Substitutions in a minibinder against a Virgibacillus TseB-like protein

The target was the cell wall elongation regulator TseB-like domain-containing protein from Virgibacillus.

Target sequence: MYHDIQTSKTTGFSYTKNKVLHETELQEVDSISRFQGKTEYHVVRGSTKKGEDKFVFVPIDKESEKLTIIDASKMISKKNIMEQWKQQCNNCELVEIIPAMVKDKPLWELTYKDSSGRYIFDYLSIYDGTRYEQFRLKSMFN

Starting binder sequence: QEEEKSFNVEFISADKNKLVANDKKDKWVLEVDGNDDDDDDDDKIERLIIILERLLQLIEKKKKQ

A model of the two together, with the target as the first chain:
Amino acid sequence: MYHDIQTSKTTGFSYTKNKVLHETELQEVDSISRFQGKTEYHVVRGSTKKGEDKFVFVPIDKESEKLTIIDASKMISKKNIMEQWKQQCNNCELVEIIPAMVKDKPLWELTYKDSSGRYIFDYLSIYDGTRYEQFRLKSMFN
Amino acid sequence: QEEEKSFNVEFISADKNKLVANDKKDKWVLEVDGNDDDDDDDDKIERLIIILERLLQLIEKKKKQ
Repeated sequence: MYHDIQTSKTTGFSYTKNKVLHETELQEVDSISRFQGKTEYHVVRGSTKKGEDKFVFVPIDKESEKLTIIDASKMISKKNIMEQWKQQCNNCELVEIIPAMVKDKPLWELTYKDSSGRYIFDYLSIYDGTRYEQFRLKSMFN
Repeated sequence: QEEEKSFNVEFISADKNKLVANDKKDKWVLEVDGNDDDDDDDDKIERLIIILERLLQLIEKKKKQ
């Protein structure tokens, strides 16, 4: 069994890790993901000394903007997003579920291929999974 | 300077919820649903280009496994 790590998308993660460990309550960093919207974010999942899980959204191109910190206990979990999606989407292929930020709204970005071959980008509230926006993309040639 | 990724994007519906994006050999039809009606056309186009570029990277990564 093997797990591939996408190293080309980890530029700046060491800096982000250090920033979060110094500027927030996090004692450990469990993962960092990158979300490229109009603003680039690094999204850090970690835990405090007391074992409280947090998500920290770090804007990369806005040097003085405050970090957005969310208690994981107040979020709909990635697992629950996936379970909700499985109930609604038959014969679909999951591509990715990652944290996202659009217009200062923290979201889950759910990306999948539906049964007709379209690629779907669902932007769901990070707190309760209600849909904020959906993009549907279909290639017409090849 | 990185290689530019460019798509020519245009609206194809009067309510501006359908767009076409073209590059050299691909044509993509894009549909957008949302509860945000304050965005201008340029913002919507910019977000769609970003999403499409990210999709192409995800597709390429998946092919490599």

All structures and binding outcomes described here were computational predictions, and none was measured experimentally.

The binder was first altered by glutamine in place of Lys27, methionine in place of Glu31 and leucine in place of Arg54. Its predicted grip loosened. Backbone pairing with the target survived, but strand position 31 lost its salt bridge to target Arg136, and helix position 54 lost its bridge to target Glu109. These charge pairs probably mattered. The starting sequence remained the working design, to be replaced only by a better mutant.

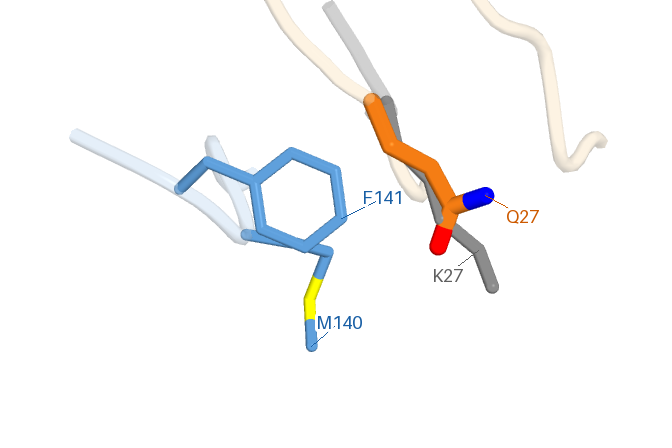
Glutamine in place of Lys27 near target Met140 and Phe141, with the old side chain gray, the new orange and target residues blue. Dashes in these pictures mark polar contacts in a single prediction; a bond that most other predictions lack is treated as absent in the text.

A mutant with methionine in place of Lys27 and alanine in place of both Leu52 and Gln57 was a weaker predicted hit. Met27 kept the lysine's contacts, and position 57 had no steady ones. The short Ala52 hardly reached target Leu137, suggesting a cost in hydrophobic packing.

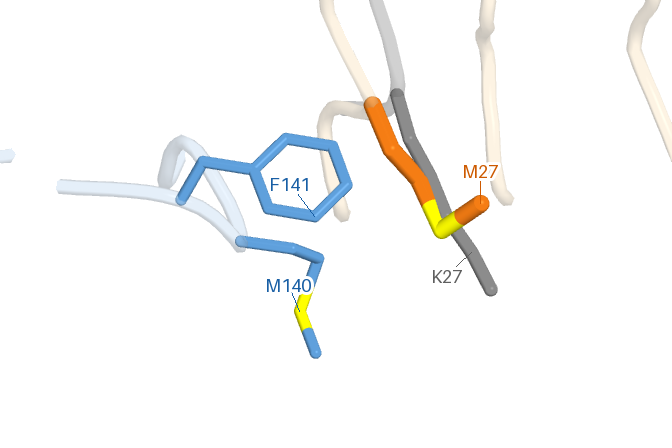
Methionine in place of Lys27, near target Met140 and Phe141.

With glutamine in place of Glu31, lysine in place of Val32 and asparagine in place of Asp39, the binder was modelled as a far looser partner. The original residues had formed salt bridges to target Arg136 and Lys103 and covered target Phe135, an unfavorable neighbor for a charge. The mutant could not be placed reliably, so its contacts were unknown.

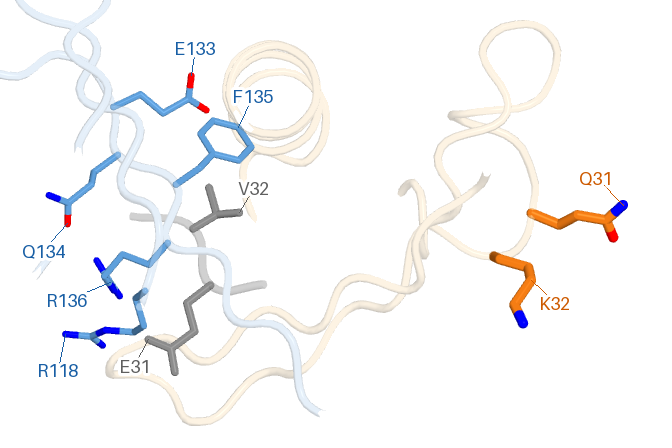
Glutamine in place of Glu31 and lysine in place of Val32, overlaid on the earlier pose near target Phe135 and Arg136.

Introducing alanine in place of Asp43, glycine in place of Ile51 and glutamine in place of Arg54 left a weaker predicted binder. Salt bridges to target Lys38 and Glu109 disappeared, as did the isoleucine's packing against target Phe121, Tyr123, Phe135 and Leu137. Glycine may also have destabilized the helix.

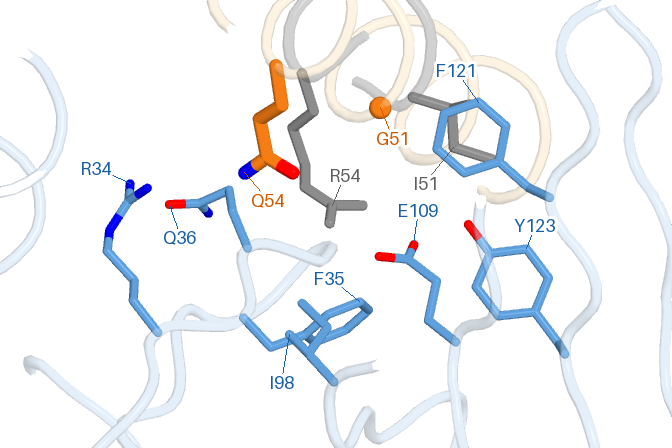
Glutamine in place of Arg54 and glycine in place of Ile51, near target Gln36, Glu109 and Phe121.

Arginine in place of Asp26, glutamate in place of Lys27 and methionine in place of Leu55 loosened the computed grip. Met55 traded target Tyr119 for Ile120 and Phe135, while position 27 lost its packing on target Phe141. The charge reversals on the strand may have masked any benefit from methionine.

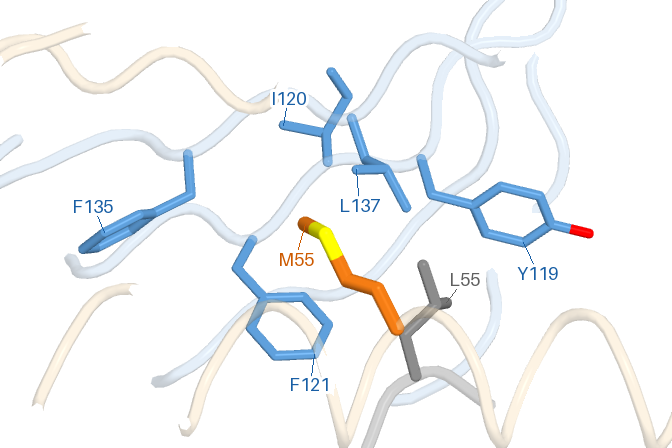
Methionine in place of Leu55, near target Phe121, Phe135 and Leu137.

A mutant with tyrosine in place of Arg47, lysine in place of Arg54 and methionine in place of Leu58 was predicted to be comparable to the working design, and was not kept. Lys54 preserved the bridge to target Glu109, and Met58 extended to target Thr111 and Tyr119. Position 47 gave up its bridge to target Glu133, but binder Lys44 formed one, possibly compensating.

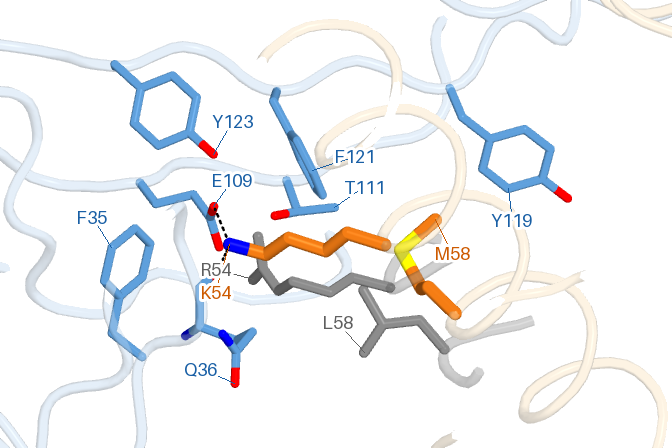
Lysine in place of Arg54 and methionine in place of Leu58, near target Glu109, Thr111 and Tyr119.

With histidine in place of both Lys27 and Arg47, and aspartate in place of Leu58, the binder became a looser predicted partner. His27 retained the old contacts. His47 hydrogen-bonded to target Tyr123 but lacked the bridge to target Glu133, and Asp58 lost contact with target Val95. Either loss could have contributed.

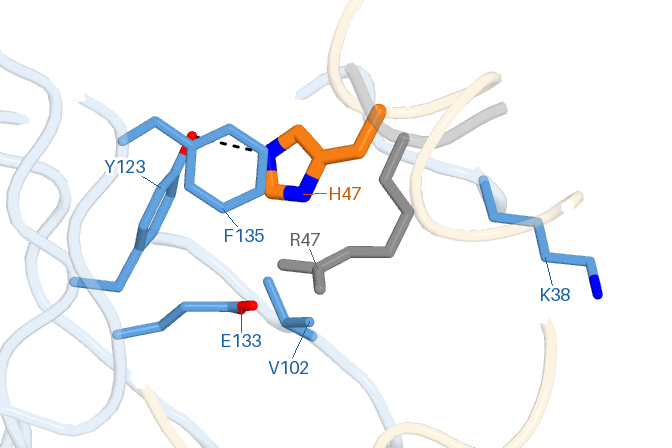
Histidine in place of Arg47, near target Tyr123, Glu133 and Phe135.

Introducing serine in place of Asp33, isoleucine in place of Asp43 and aspartate in place of Leu58 left predicted binding about equal, and the working design stood. Ser33 kept its backbone pairing and held target Arg136 by a hydrogen bond instead of a salt bridge. Lost contacts with target Lys38 and Val95 seemed tolerable, perhaps offset by new links from the binder's loop to target Tyr132 and Lys103.

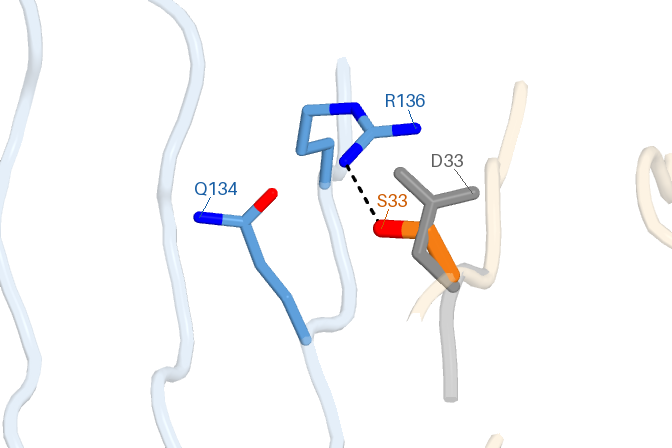
Serine in place of Asp33, near target Gln134 and Arg136.

The binder was next altered by tryptophan in place of Leu30, threonine in place of Lys61 and arginine in place of Lys62. Its modelled grip weakened. Arg62 kept the bridge to target Glu93, and Trp30 reached beyond target Leu137 to Phe121 and Phe135. However, binder Trp28 and Leu52 lost packing, suggesting that the large ring displaced its neighbors.

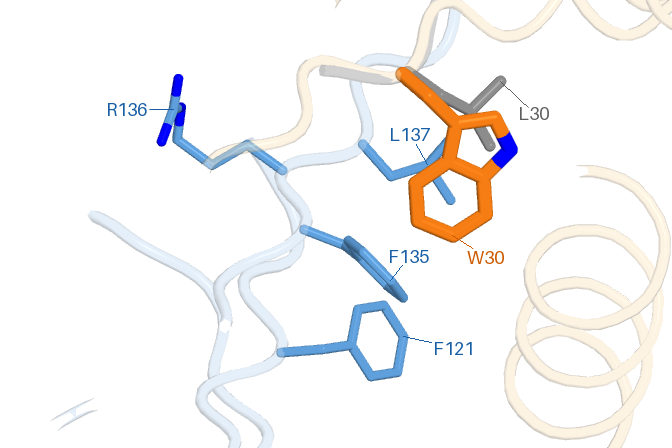
Tryptophan in place of Leu30, near target Phe121, Phe135 and Leu137.

A mutant with serine in place of Gly34, phenylalanine in place of Ile50 and methionine in place of Leu58 was a stronger predicted hit and became the working design. Ser34 rested against target Glu133, which glycine had only grazed, and the adjoining loop engaged target Arg131 and Tyr132. Phe50 lay over target Gly37, whose lack of a side chain can leave room for a ring. Met58 moved from target Val95 to Thr111 and Tyr119. No single substitution could be credited.

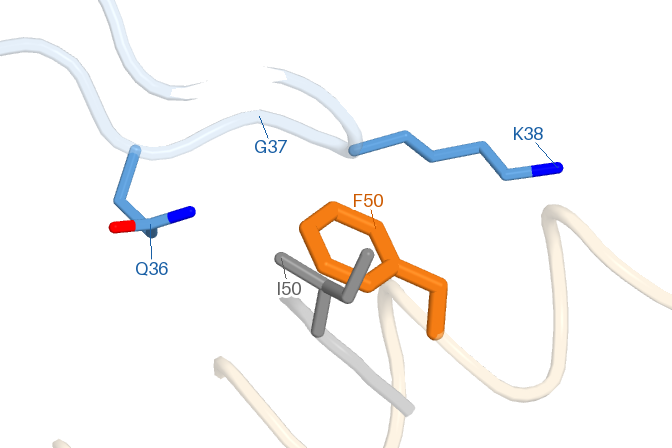
Phenylalanine in place of Ile50, near target Gln36, Gly37 and Lys38.

With tryptophan in place of Glu31, glutamine in place of Arg47 and phenylalanine in place of Ile59, the new working design became a much looser predicted partner. Phe59 still touched target Tyr119. Salt bridges to target Arg136 and Glu133 gave way to packing and a hydrogen bond, respectively, and binder Asp39 lost its bridge to target Lys103. The combined loss of charge pairing was a plausible cause.

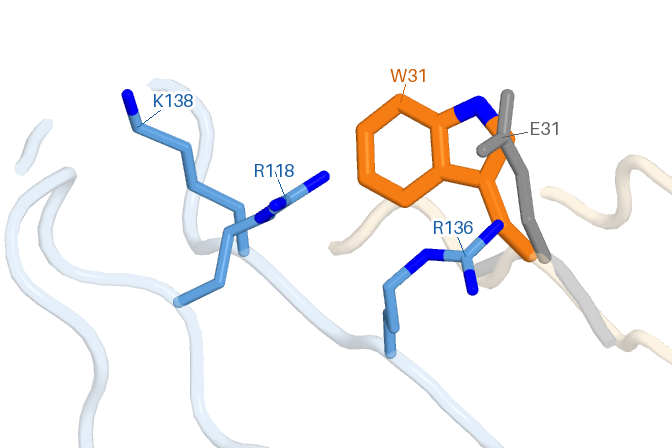
Tryptophan in place of Glu31, near target Arg118, Arg136 and Lys138.

Introducing serine in place of Glu31, glycine in place of Asp36 and phenylalanine in place of Leu55 left a far weaker computed binder. Ser31 could not form a salt bridge to target Arg136, and Gly36 scarcely met target Tyr132. Phe55 added contact with target Tyr119, which evidently did not compensate.

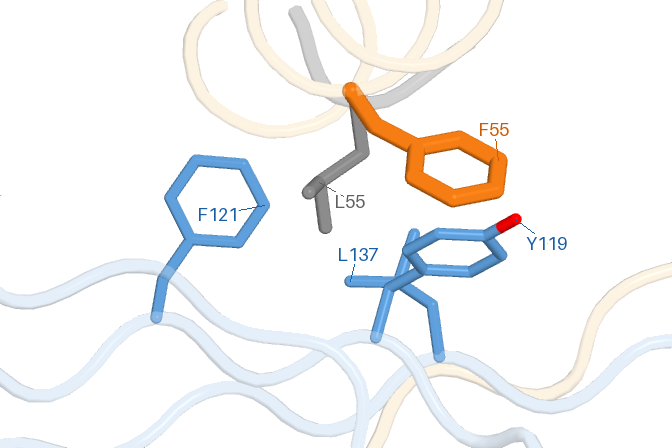
Phenylalanine in place of Leu55, near target Tyr119, Phe121 and Leu137.

Lysine in place of Arg47, phenylalanine in place of Leu55 and threonine in place of Leu56 greatly loosened the predicted grip. Lys47 retained the bridge to target Glu133 but approached the like-charged target Lys103. Position 56 had made little contact, though threonine suits a helix less well. A second poor result with Phe55 suggested that a rigid ring fitted badly there.

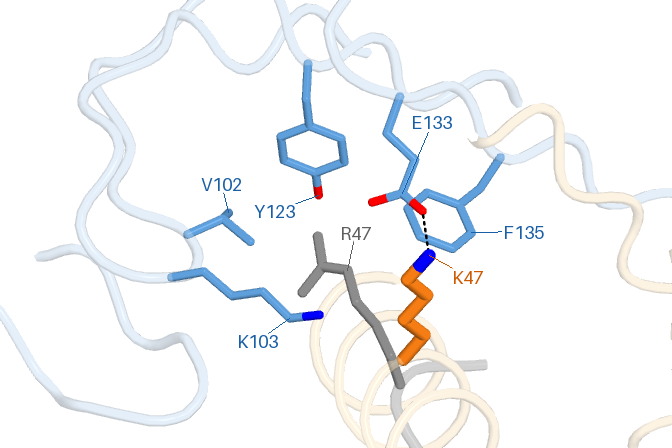
Lysine in place of Arg47, near target Lys103, Glu133 and Phe135.

A mutant with asparagine in place of Arg47, valine in place of Ile51 and glutamate in place of Leu55 was a much weaker predicted hit. The shorter Asn47 lost the bridge to target Glu133, and Val51 no longer reached target Phe121. Glu55 left target Leu137 and held a charge against target Phe121, probably at a desolvation cost.

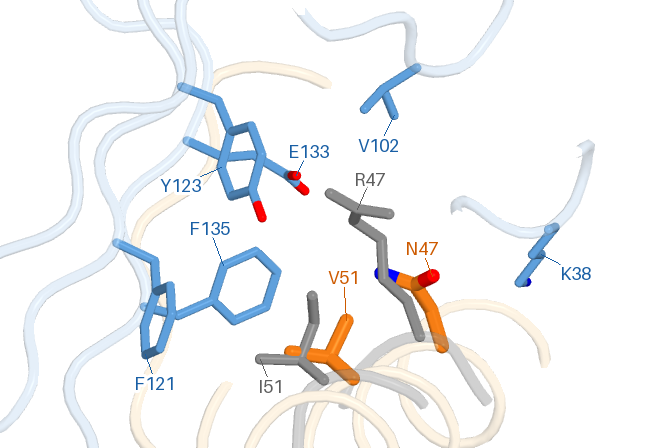
Asparagine in place of Arg47 and valine in place of Ile51, near target Phe121, Glu133 and Phe135.

With tyrosine in place of Arg47, lysine in place of Arg54 and methionine in place of Leu55, the binder was a tighter predicted partner and became the working design. Tyr47 stayed against target Phe135 and met target Glu133 through a hydrogen bond instead of a salt bridge. Lys54 kept the bridge to target Glu109 and bonded to the backbone of target Gln36. The flexible Met55 spread beyond target Phe121 and Leu137 to Tyr119, Ile120 and Phe135. Each substitution had appeared earlier in a mutant that brought no gain, so their value seemed to depend on context.

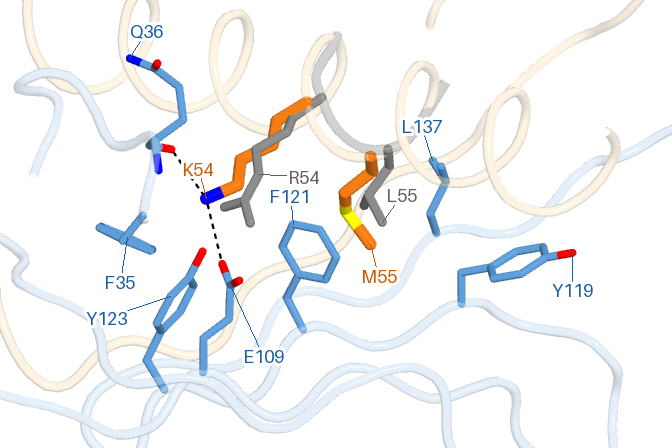
Lysine in place of Arg54 and methionine in place of Leu55, near target Gln36, Glu109, Tyr119 and Phe121.

Introducing phenylalanine in place of Leu30, isoleucine in place of Asn35 and glutamine in place of Ile51 left a weaker predicted binder. Phe30 reached no new partners, while Ile35 gained backbone pairing with target Tyr132. Gln51 bonded to target Tyr123 but set a polar group against target Phe135, and binder Asp26 lost hydrogen bonds to target Ser139 and Asn142. These costs may have outweighed the gains.

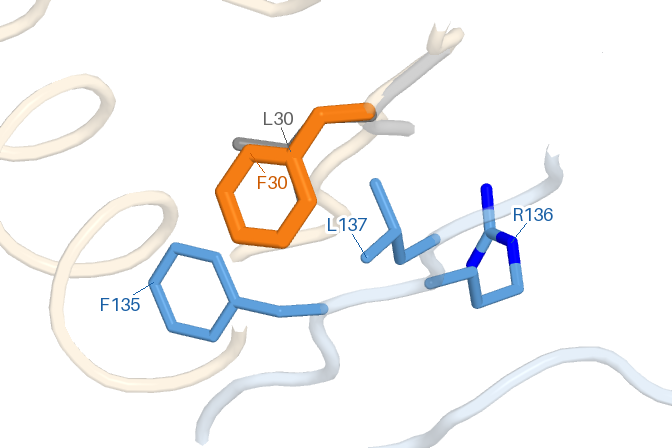
Phenylalanine in place of Leu30, near target Phe135, Arg136 and Leu137.

The best design carried Ser34, Tyr47, Phe50, Lys54, Met55 and Met58. It was predicted to bind far better than the starting sequence, with a confidently modelled interface.

Final binder sequence: QEEEKSFNVEFISADKNKLVANDKKDKWVLEVDSNDDDDDDDDKIEYLIFILEKMLQMIEKKKKQ

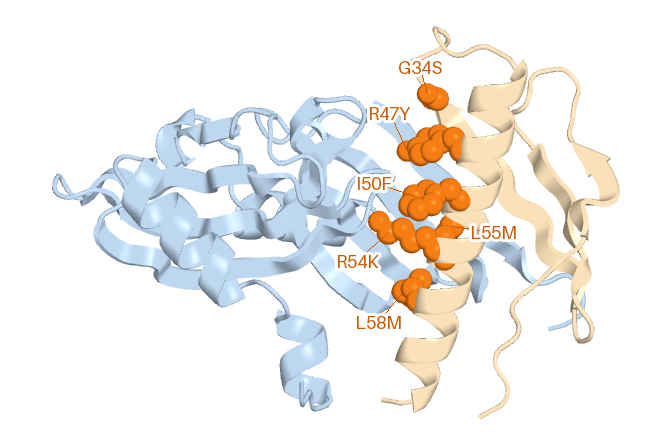
The final complex, with the target pale blue, the binder pale orange and side chains that differ from the start as orange spheres.

Overall, the predictions favored a binder strand paired through positions 27, 29, 31 and 33 with the target backbone from Gln134 to Met140, with an acidic residue at 31 facing target Arg136. On the binder helix, they favored isoleucine at 51 and flexible methionines at 55 and 58 over the hydrophobic patch of target Tyr119, Phe121, Phe135 and Leu137. Around this patch, the preferred combination placed a positive charge at 54 beside target Glu109, hydrogen-bond donors at 34 and 47 beside target Glu133, and an aromatic ring at 50 over target Gly37. The predictions disfavored mutants that replaced binder Lys27 or Glu31, put aromatic rings at 30 or 55, shortened 51 or 52, or made 51 or 55 polar. Because substitutions were always tested in groups, each of these positional preferences remained an inference.